The target was a chemosensory protein from Ditrysia.

Target sequence: MKFIIVLALVAVALARPDDSHYDSKYDDFNVDEIIGNERLLKAYAHCFIGDGKCTPEGNDFKKWIPESTASSCGKCTPKQKILVAKTIKAIQTKLPTEYETLNKQIDPEGKYGDDLQKFLSEFGN

Starting nanobody sequence: DVQLVESGGGLVQPGGSLRLSCAASGFTSSIESMGWFRQAPGKEREFIGAIFIDDNLPFYAVSEKGRFTISRDNSKNTLYLQMNSLRPEDTAVYYCAAAEGVGLSDEEYQYWGQGTLVTVSS

Predicted starting complex, target first:
Amino acid sequence: MKFIIVLALVAVALARPDDSHYDSKYDDFNVDEIIGNERLLKAYAHCFIGDGKCTPEGNDFKKWIPESTASSCGKCTPKQKILVAKTIKAIQTKLPTEYETLNKQIDPEGKYGDDLQKFLSEFGN
Amino acid sequence: DVQLVESGGGLVQPGGSLRLSCAASGFTSSIESMGWFRQAPGKEREFIGAIFIDDNLPFYAVSEKGRFTISRDNSKNTLYLQMNSLRPEDTAVYYCAAAEGVGLSDEEYQYWGQGTLVTVSS
Repeated sequence: MKFIIVLALVAVALARPDDSHYDSKYDDFNVDEIIGNERLLKAYAHCFIGDGKCTPEGNDFKKWIPESTASSCGKCTPKQKILVAKTIKAIQTKLPTEYETLNKQIDPEGKYGDDLQKFLSEFGN
Repeated sequence: DVQLVESGGGLVQPGGSLRLSCAASGFTSSIESMGWFRQAPGKEREFIGAIFIDDNLPFYAVSEKGRFTISRDNSKNTLYLQMNSLRPEDTAVYYCAAAEGVGLSDEEYQYWGQGTLVTVSS
């Protein structure tokens, strides 16, 4: 039972939409409004952690984060790299407790930390 | 009791503007946000945006493209939706609601008005 469920989840993850990038409908997402409002940013951070409610957009973004961490946003459009980097950097700087929780969930062994910091410094300004 | 009463709906030409109002009363200290939703015929209810009551800081649904502005008058406890450049697709019943939380999720909205109809037609 567990192996069948895990295989189904992996198959869904591997069967993402057939383009080489995430859906471009989020390229115009107003990330500056979110990061400039700590209450909104915290609500999104807890959505990503899994202990808070998500909007439909938040659920899509949450799916990107583990894959993007492993690939330095390899499937992101140019605008999405900026969006993702700005969001993560805002959580890192403004919400360090939430950042620590989220980072431990996604990269518990610290394998991608150097690549992530390089990505954030390049696109999160 | 918390009460929300929308007004200002009606018939408007494409390209026109309309301002909706929501008179609020009976708020408890647990209410953090007020928001606007709409429901077009045959469609699911759609979040437009909301405002934090304590500092009137608005935020909008990702799909909102800047034609609508949310504001609030503290002295009258009245929420406004300014709608510009209206299109036939904006035809819907517009609802005011209040949340006992940030108001990102529809489930956080505990209190609802009756709705006001906006029709955008030639």

All structures and binding effects here were model predictions, and experiments might show otherwise.

## Trial 1: Phe52→Tyr

The binder's Phe52, in CDR2 (numbered sequentially along the chain), lay against target Arg39 and Leu40. When it came to Phe52→Tyr, predicted binding got far worse than that of the starting design. The variant could not be placed reliably on the target, so no contacts explained the loss, though the site may have lacked room for the added hydroxyl. Phe52 stayed.

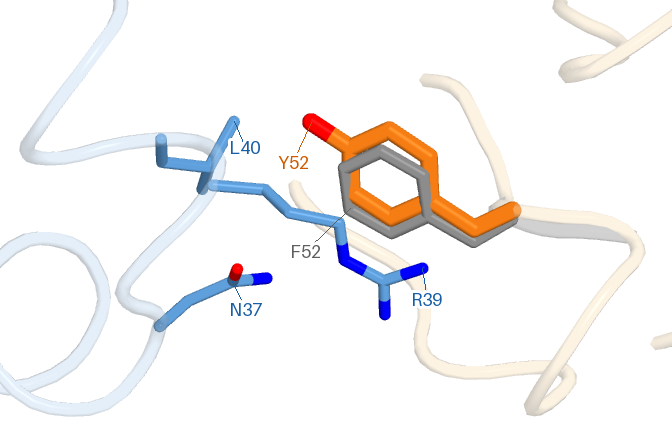
Phe52→Tyr laid onto the earlier pose, with the old side chain gray, the new one orange, and target Asn37, Arg39 and Leu40 blue. In every panel, a dashed line is a polar contact in that particular model; the description keeps to bonds found in a majority of the models.

## Trial 2: Leu57→Tyr

Consider Leu57→Tyr, at a CDR2 position that touched target Asn37. Relative to the start, predicted affinity was raised, making this the best design so far. Tyr57 rested against target Glu33, Gly36 and Asn37 and hydrogen-bonded to the Glu33 backbone. Glycine leaves a helix surface open to a flat ring, and the hydroxyl probably anchored the ring there.

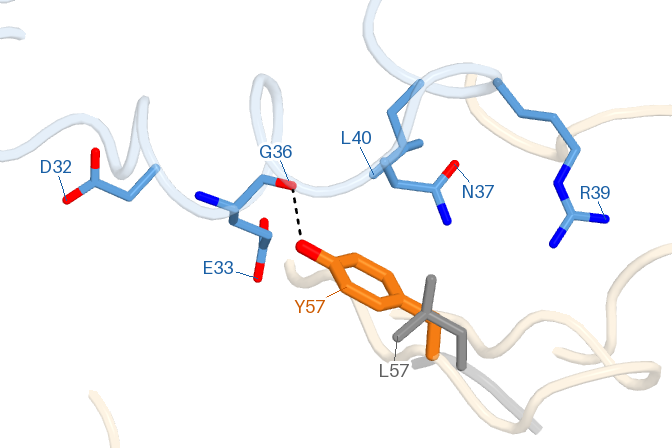
Leu57→Tyr beside target Glu33, Gly36, Asn37 and their neighbours.

## Trial 3: Tyr57→Phe

Tyr57→Phe removed only the hydroxyl that bonded to the backbone of target Glu33. With this mutation, the binder was predicted to bind less readily. The ring still touched target Glu33 and Asn37 and reached Leu40, but the hydrogen bond and the Gly36 contact were gone, and binder Phe52 left Asn37. The hydroxyl therefore seemed to help seat the ring, and Tyr57 was kept.

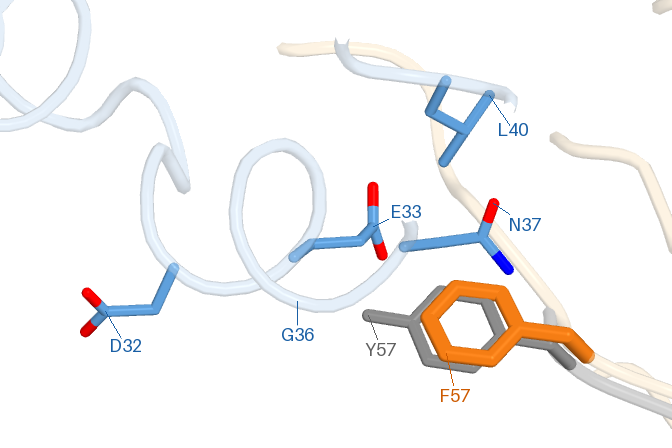
Tyr57→Phe with target Asp32, Glu33, Gly36, Asn37 and Leu40.

## Trial 4: Phe59→Arg

In the best design so far, Phe59 of CDR2 leaned on target Glu33 and Leu40. With Phe59→Arg, modelled binding got better, and the mutation was carried forward. Arg59 touched the same residues, while binder Asp55 gained a hydrogen bond to target Asn37. Arginine's aliphatic stem can cover a leucine, and its polar tip plausibly suited the acidic surroundings better than a phenyl ring, although no salt bridge to Glu33 appeared.

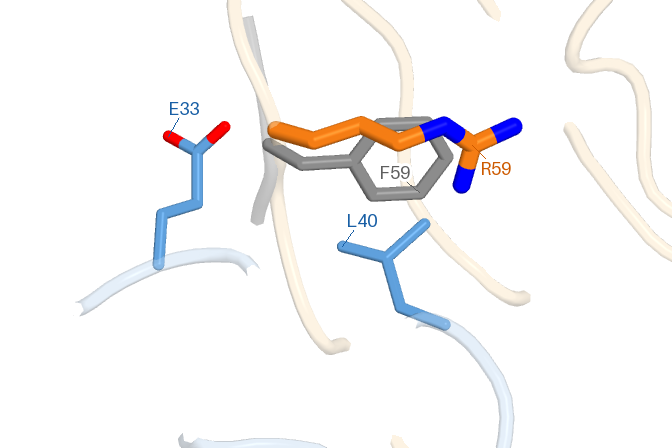
Phe59→Arg next to target Glu33 and Leu40.

## Trial 5: Phe52→Ile

Take Phe52→Ile, which replaced a ring then touching target Asn37, Arg39 and Leu40 with a smaller, branched side chain. Computed affinity was raised, and this became the best design so far. Ile52 contacted only target Arg39, so the contacts alone did not explain the gain. Given the tyrosine result, I suspect that an aromatic ring was somewhat bulky for this spot.

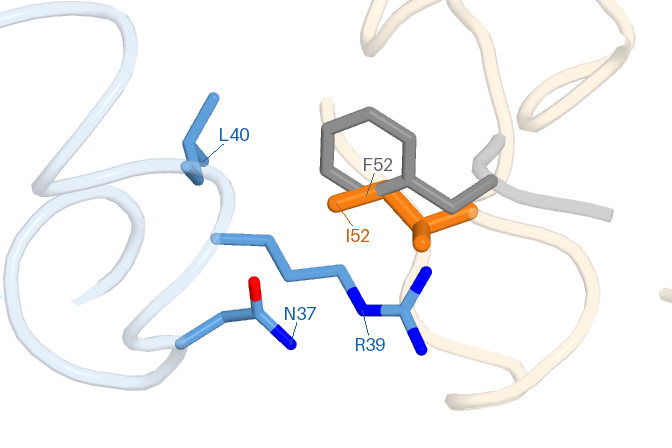
Phe52→Ile with target Asn37, Arg39 and Leu40.

## Trial 6: Leu104→Thr

Leu104, in the binder's CDR3, sat between Ala43 and Tyr44 on a target helix and Cys54 and Thr55 on a target loop. Carrying Leu104→Thr, the binder was expected to bind far less readily. No dependable pose emerged from which to read contacts. Threonine is shorter and more polar, and presumably could not fill this largely nonpolar patch. Leu104 was retained.

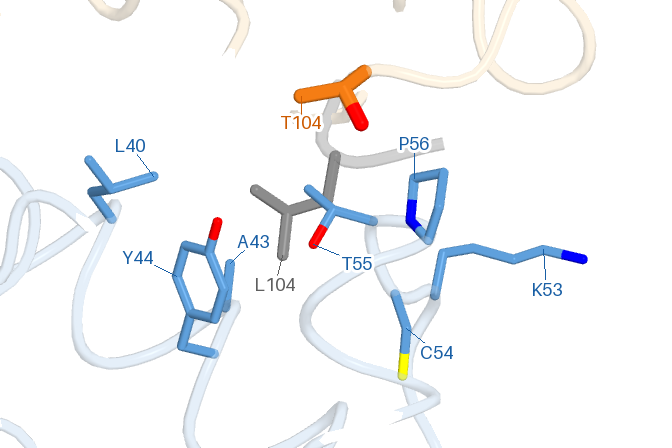
Leu104→Thr superposed on the earlier pose, near target Ala43, Tyr44, Cys54 and Thr55.

## Trial 7: Asp55→Glu

Asp55 of CDR2 made a hydrogen bond to target Asn37 and a salt bridge with Arg39. When it came to Asp55→Glu, predicted binding got worse. Glu55 found no lasting partner, and binder Ile52 lost touch with target Arg39. Since the charge was unchanged, the extra methylene probably carried the carboxylate out of position. Aspartate stayed.

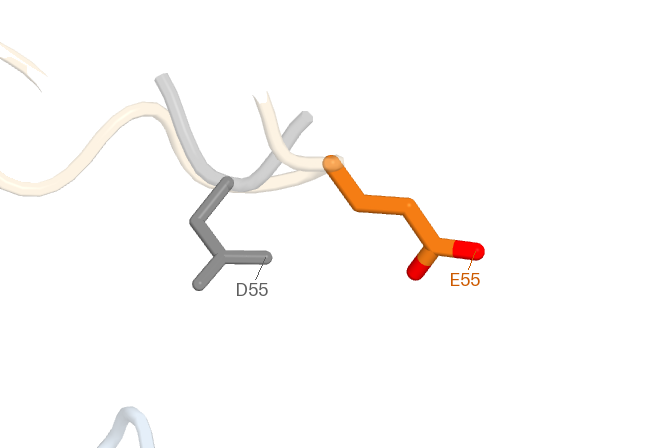
Asp55→Glu, with the old binder laid onto the new pose and no target residues drawn.

## Trial 8: Arg59→Tyr

Consider Arg59→Tyr, which exchanged the charged side chain lying on target Glu33 and Leu40 for a neutral one. Relative to the best design so far, predicted affinity was about the same, and Arg59 remained. Tyr59 covered the same residues, although binder Asp54 lost its salt bridge to target Arg39 and binder Ser105 left target Lys53. A positive charge thus seemed unnecessary here; a long side chain with a polar end may have been enough.

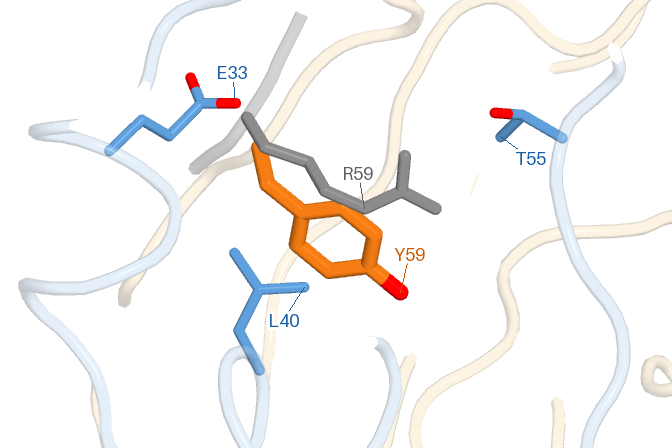
Arg59→Tyr beside target Glu33, Leu40 and Thr55.

## Trial 9: Leu104→Val

Leu104→Val shortened the side chain that spanned target Ala43, Tyr44, Cys54 and Thr55 while keeping it nonpolar. The binder was now predicted to bind far less readily, and the mutation was dropped. Val104 touched Ala43 and made a main-chain hydrogen bond with the Thr55 backbone, but no longer reached Tyr44 or Cys54. Binder Ile52 and Asp54 also let go of target Arg39, as did binder Val102 of target Ala43. Taken with threonine, this suggested that the site needed leucine's reach and shape, beyond simple hydrophobicity.

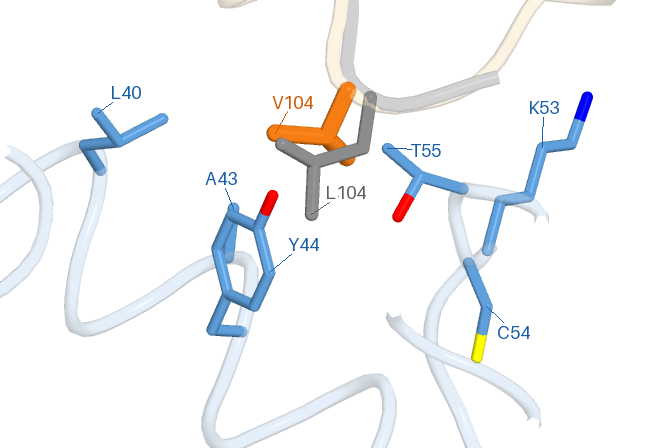
Leu104→Val among target Leu40, Ala43, Tyr44, Lys53, Cys54 and Thr55.

## Trial 10: Ser105→Trp

Ser105 of CDR3 rested against target Lys53. With Ser105→Trp, modelled binding got worse, so serine stayed. Trp105 spread over target Lys53, Cys54 and Thr55 and hydrogen-bonded to the Cys54 backbone, while binder Tyr57 and Leu104 picked up target Leu40. However, binder Val102 and Leu104 came off target Ala43, and binder Val62 off target Glu57. The large indole apparently won its local contacts by shifting the binder away from more useful ones.

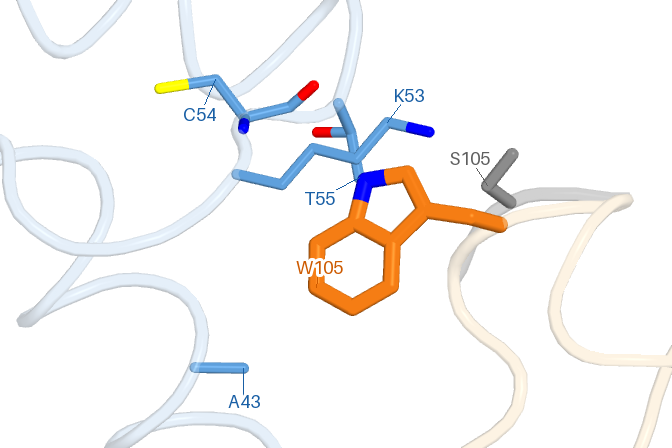
Ser105→Trp, with the old binder laid onto the new pose, near target Ala43, Lys53, Cys54 and Thr55.

## Trial 11: Glu107→Asp

Take Glu107→Asp, which shortened a CDR3 acid paired with target Lys53. Computed affinity was neither clearly raised nor lowered, and Glu107 was kept. Asp107 formed the same salt bridge, probably because a flexible lysine on a loop could meet a carboxylate at either distance.

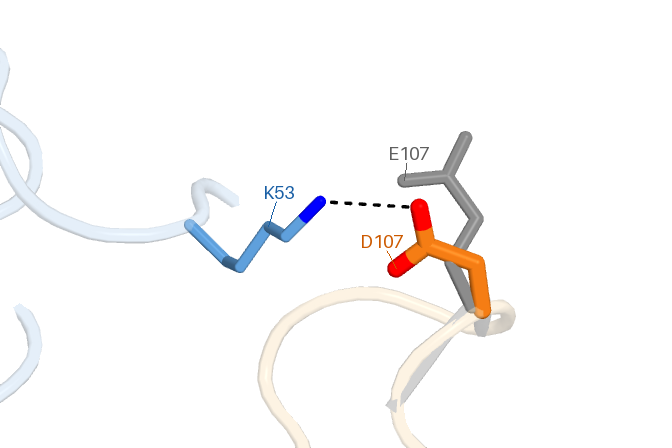
Glu107→Asp with target Lys53.

## Trial 12: Ile52→Val

Ile52→Val trimmed a carbon from the side chain lying against target Arg39. So altered, the binder was expected to bind less readily. Val52 only grazed target Asn37 and Arg39, and binder Val102 lost target Ala43. The position seemed to have a narrow size preference, with valine too short and the aromatic rings too large. Ile52 remained.

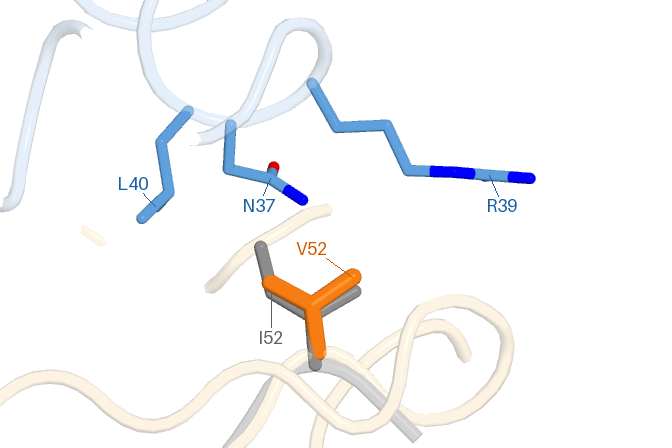
Ile52→Val near target Asn37, Arg39 and Leu40.

## Trial 13: Tyr57→Thr

Binder Tyr57 still covered target Glu33, Gly36 and Asn37 and bonded to the Glu33 backbone. When it came to Tyr57→Thr, predicted binding got far worse, and tyrosine stayed. Thr57 made no persistent contact, binder Ile52 and Asp55 lost target Arg39, and binder Arg59 lost target Glu33. The binder's framework Val62 gained contact with target Tyr26 and a backbone hydrogen bond to Glu57, suggesting a shifted pose. A hydroxyl was apparently of little use without the ring's reach.

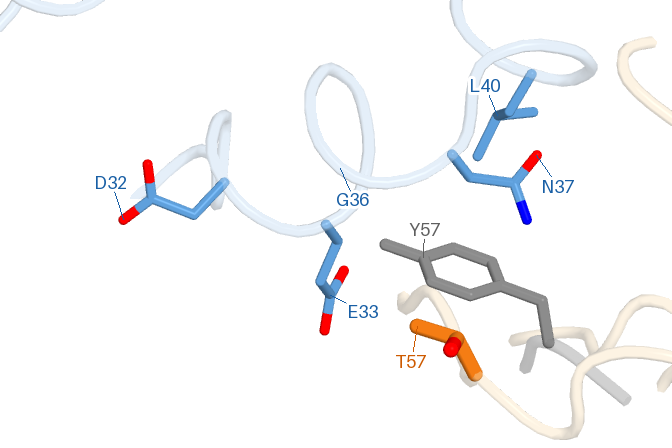
Tyr57→Thr with target Glu33, Gly36, Asn37 and their neighbours.

## Trial 14: Tyr57→Phe

Consider Tyr57→Phe again, removing the hydroxyl bonded to target Glu33 from a binder that now carried Ile52 and Arg59. Relative to the best design so far, predicted affinity was sharply lowered, and the mutation was not kept. Phe57 touched target Gly36, Asn37 and Leu40 but lost Glu33 altogether, and binder Leu104 slipped off target Cys54. The penalty was larger than in trial 3, perhaps because the altered loop relied more on this anchor.

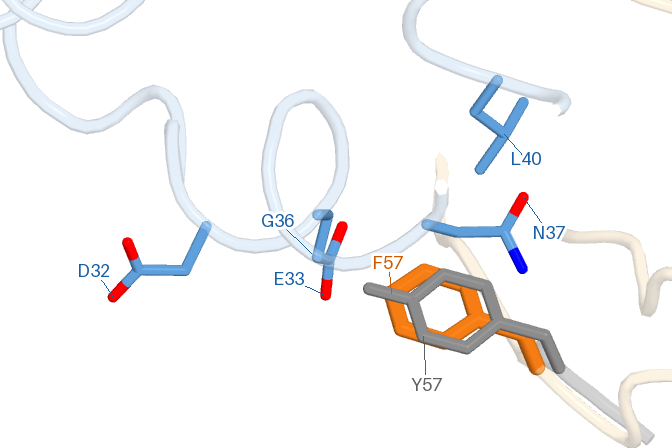
Tyr57→Phe beside target Asp32, Glu33, Gly36, Asn37 and Leu40.

## Trial 15: Tyr57→Arg

Tyr57→Arg put a flexible, charged hydrogen-bond donor in place of the ring on target Glu33, Gly36 and Asn37. The binder was now predicted to bind far less readily, so Tyr57 stayed. Arg57 bonded to the backbone of target Asp32 without reproducing the ring's packing. Binder Val62 gained target Tyr26, but binder Ile52, Asp54 and Asp55 all lost target Arg39. Length and a donor seemed insufficient without a rigid, flat surface to hold CDR2 in place.

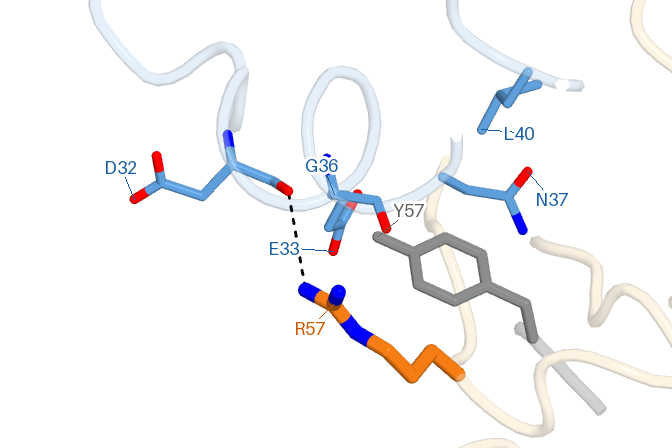
Tyr57→Arg near target Asp32, Glu33, Gly36, Asn37 and Leu40.

## The best design and what the predictions favored

The best design overall came from trial 5 and carried Phe52→Ile/Leu57→Tyr/Phe59→Arg. Its predicted binding was far better than that of the start, and its interface was modelled with moderate confidence.

Final sequence: DVQLVESGGGLVQPGGSLRLSCAASGFTSSIESMGWFRQAPGKEREFIGAIIIDDNYPRYAVSEKGRFTISRDNSKNTLYLQMNSLRPEDTAVYYCAAAEGVGLSDEEYQYWGQGTLVTVSS

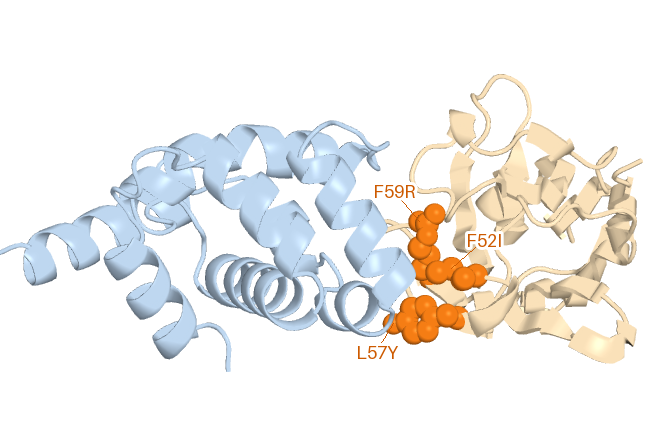
The whole final complex, with the target pale blue, the binder pale orange and the side chains that differ from the start as orange spheres.

The predictions favored a binder anchored by Tyr57 in CDR2 and Leu104 in CDR3. Position 57 needed both a ring to lie over target Gly36 and Asn37 and a hydroxyl to reach the Glu33 backbone. Position 104 needed a nonpolar side chain long enough to span from target Ala43 and Tyr44 to Cys54 and Thr55.

Around target Arg39, the preferred binder offered a medium-sized Ile52 and salt bridges from Glu32, Asp54 and Asp55, with aspartate favored over glutamate at 55. There was more freedom at binder position 59, where arginine or tyrosine covered target Glu33 and Leu40, and at 107, where either acid paired with target Lys53.

The predictions argued against shortening binder Leu104, replacing Tyr57, placing an aromatic ring or valine at 52, or putting a bulky tryptophan at 105, where added local contacts came with weaker predicted binding.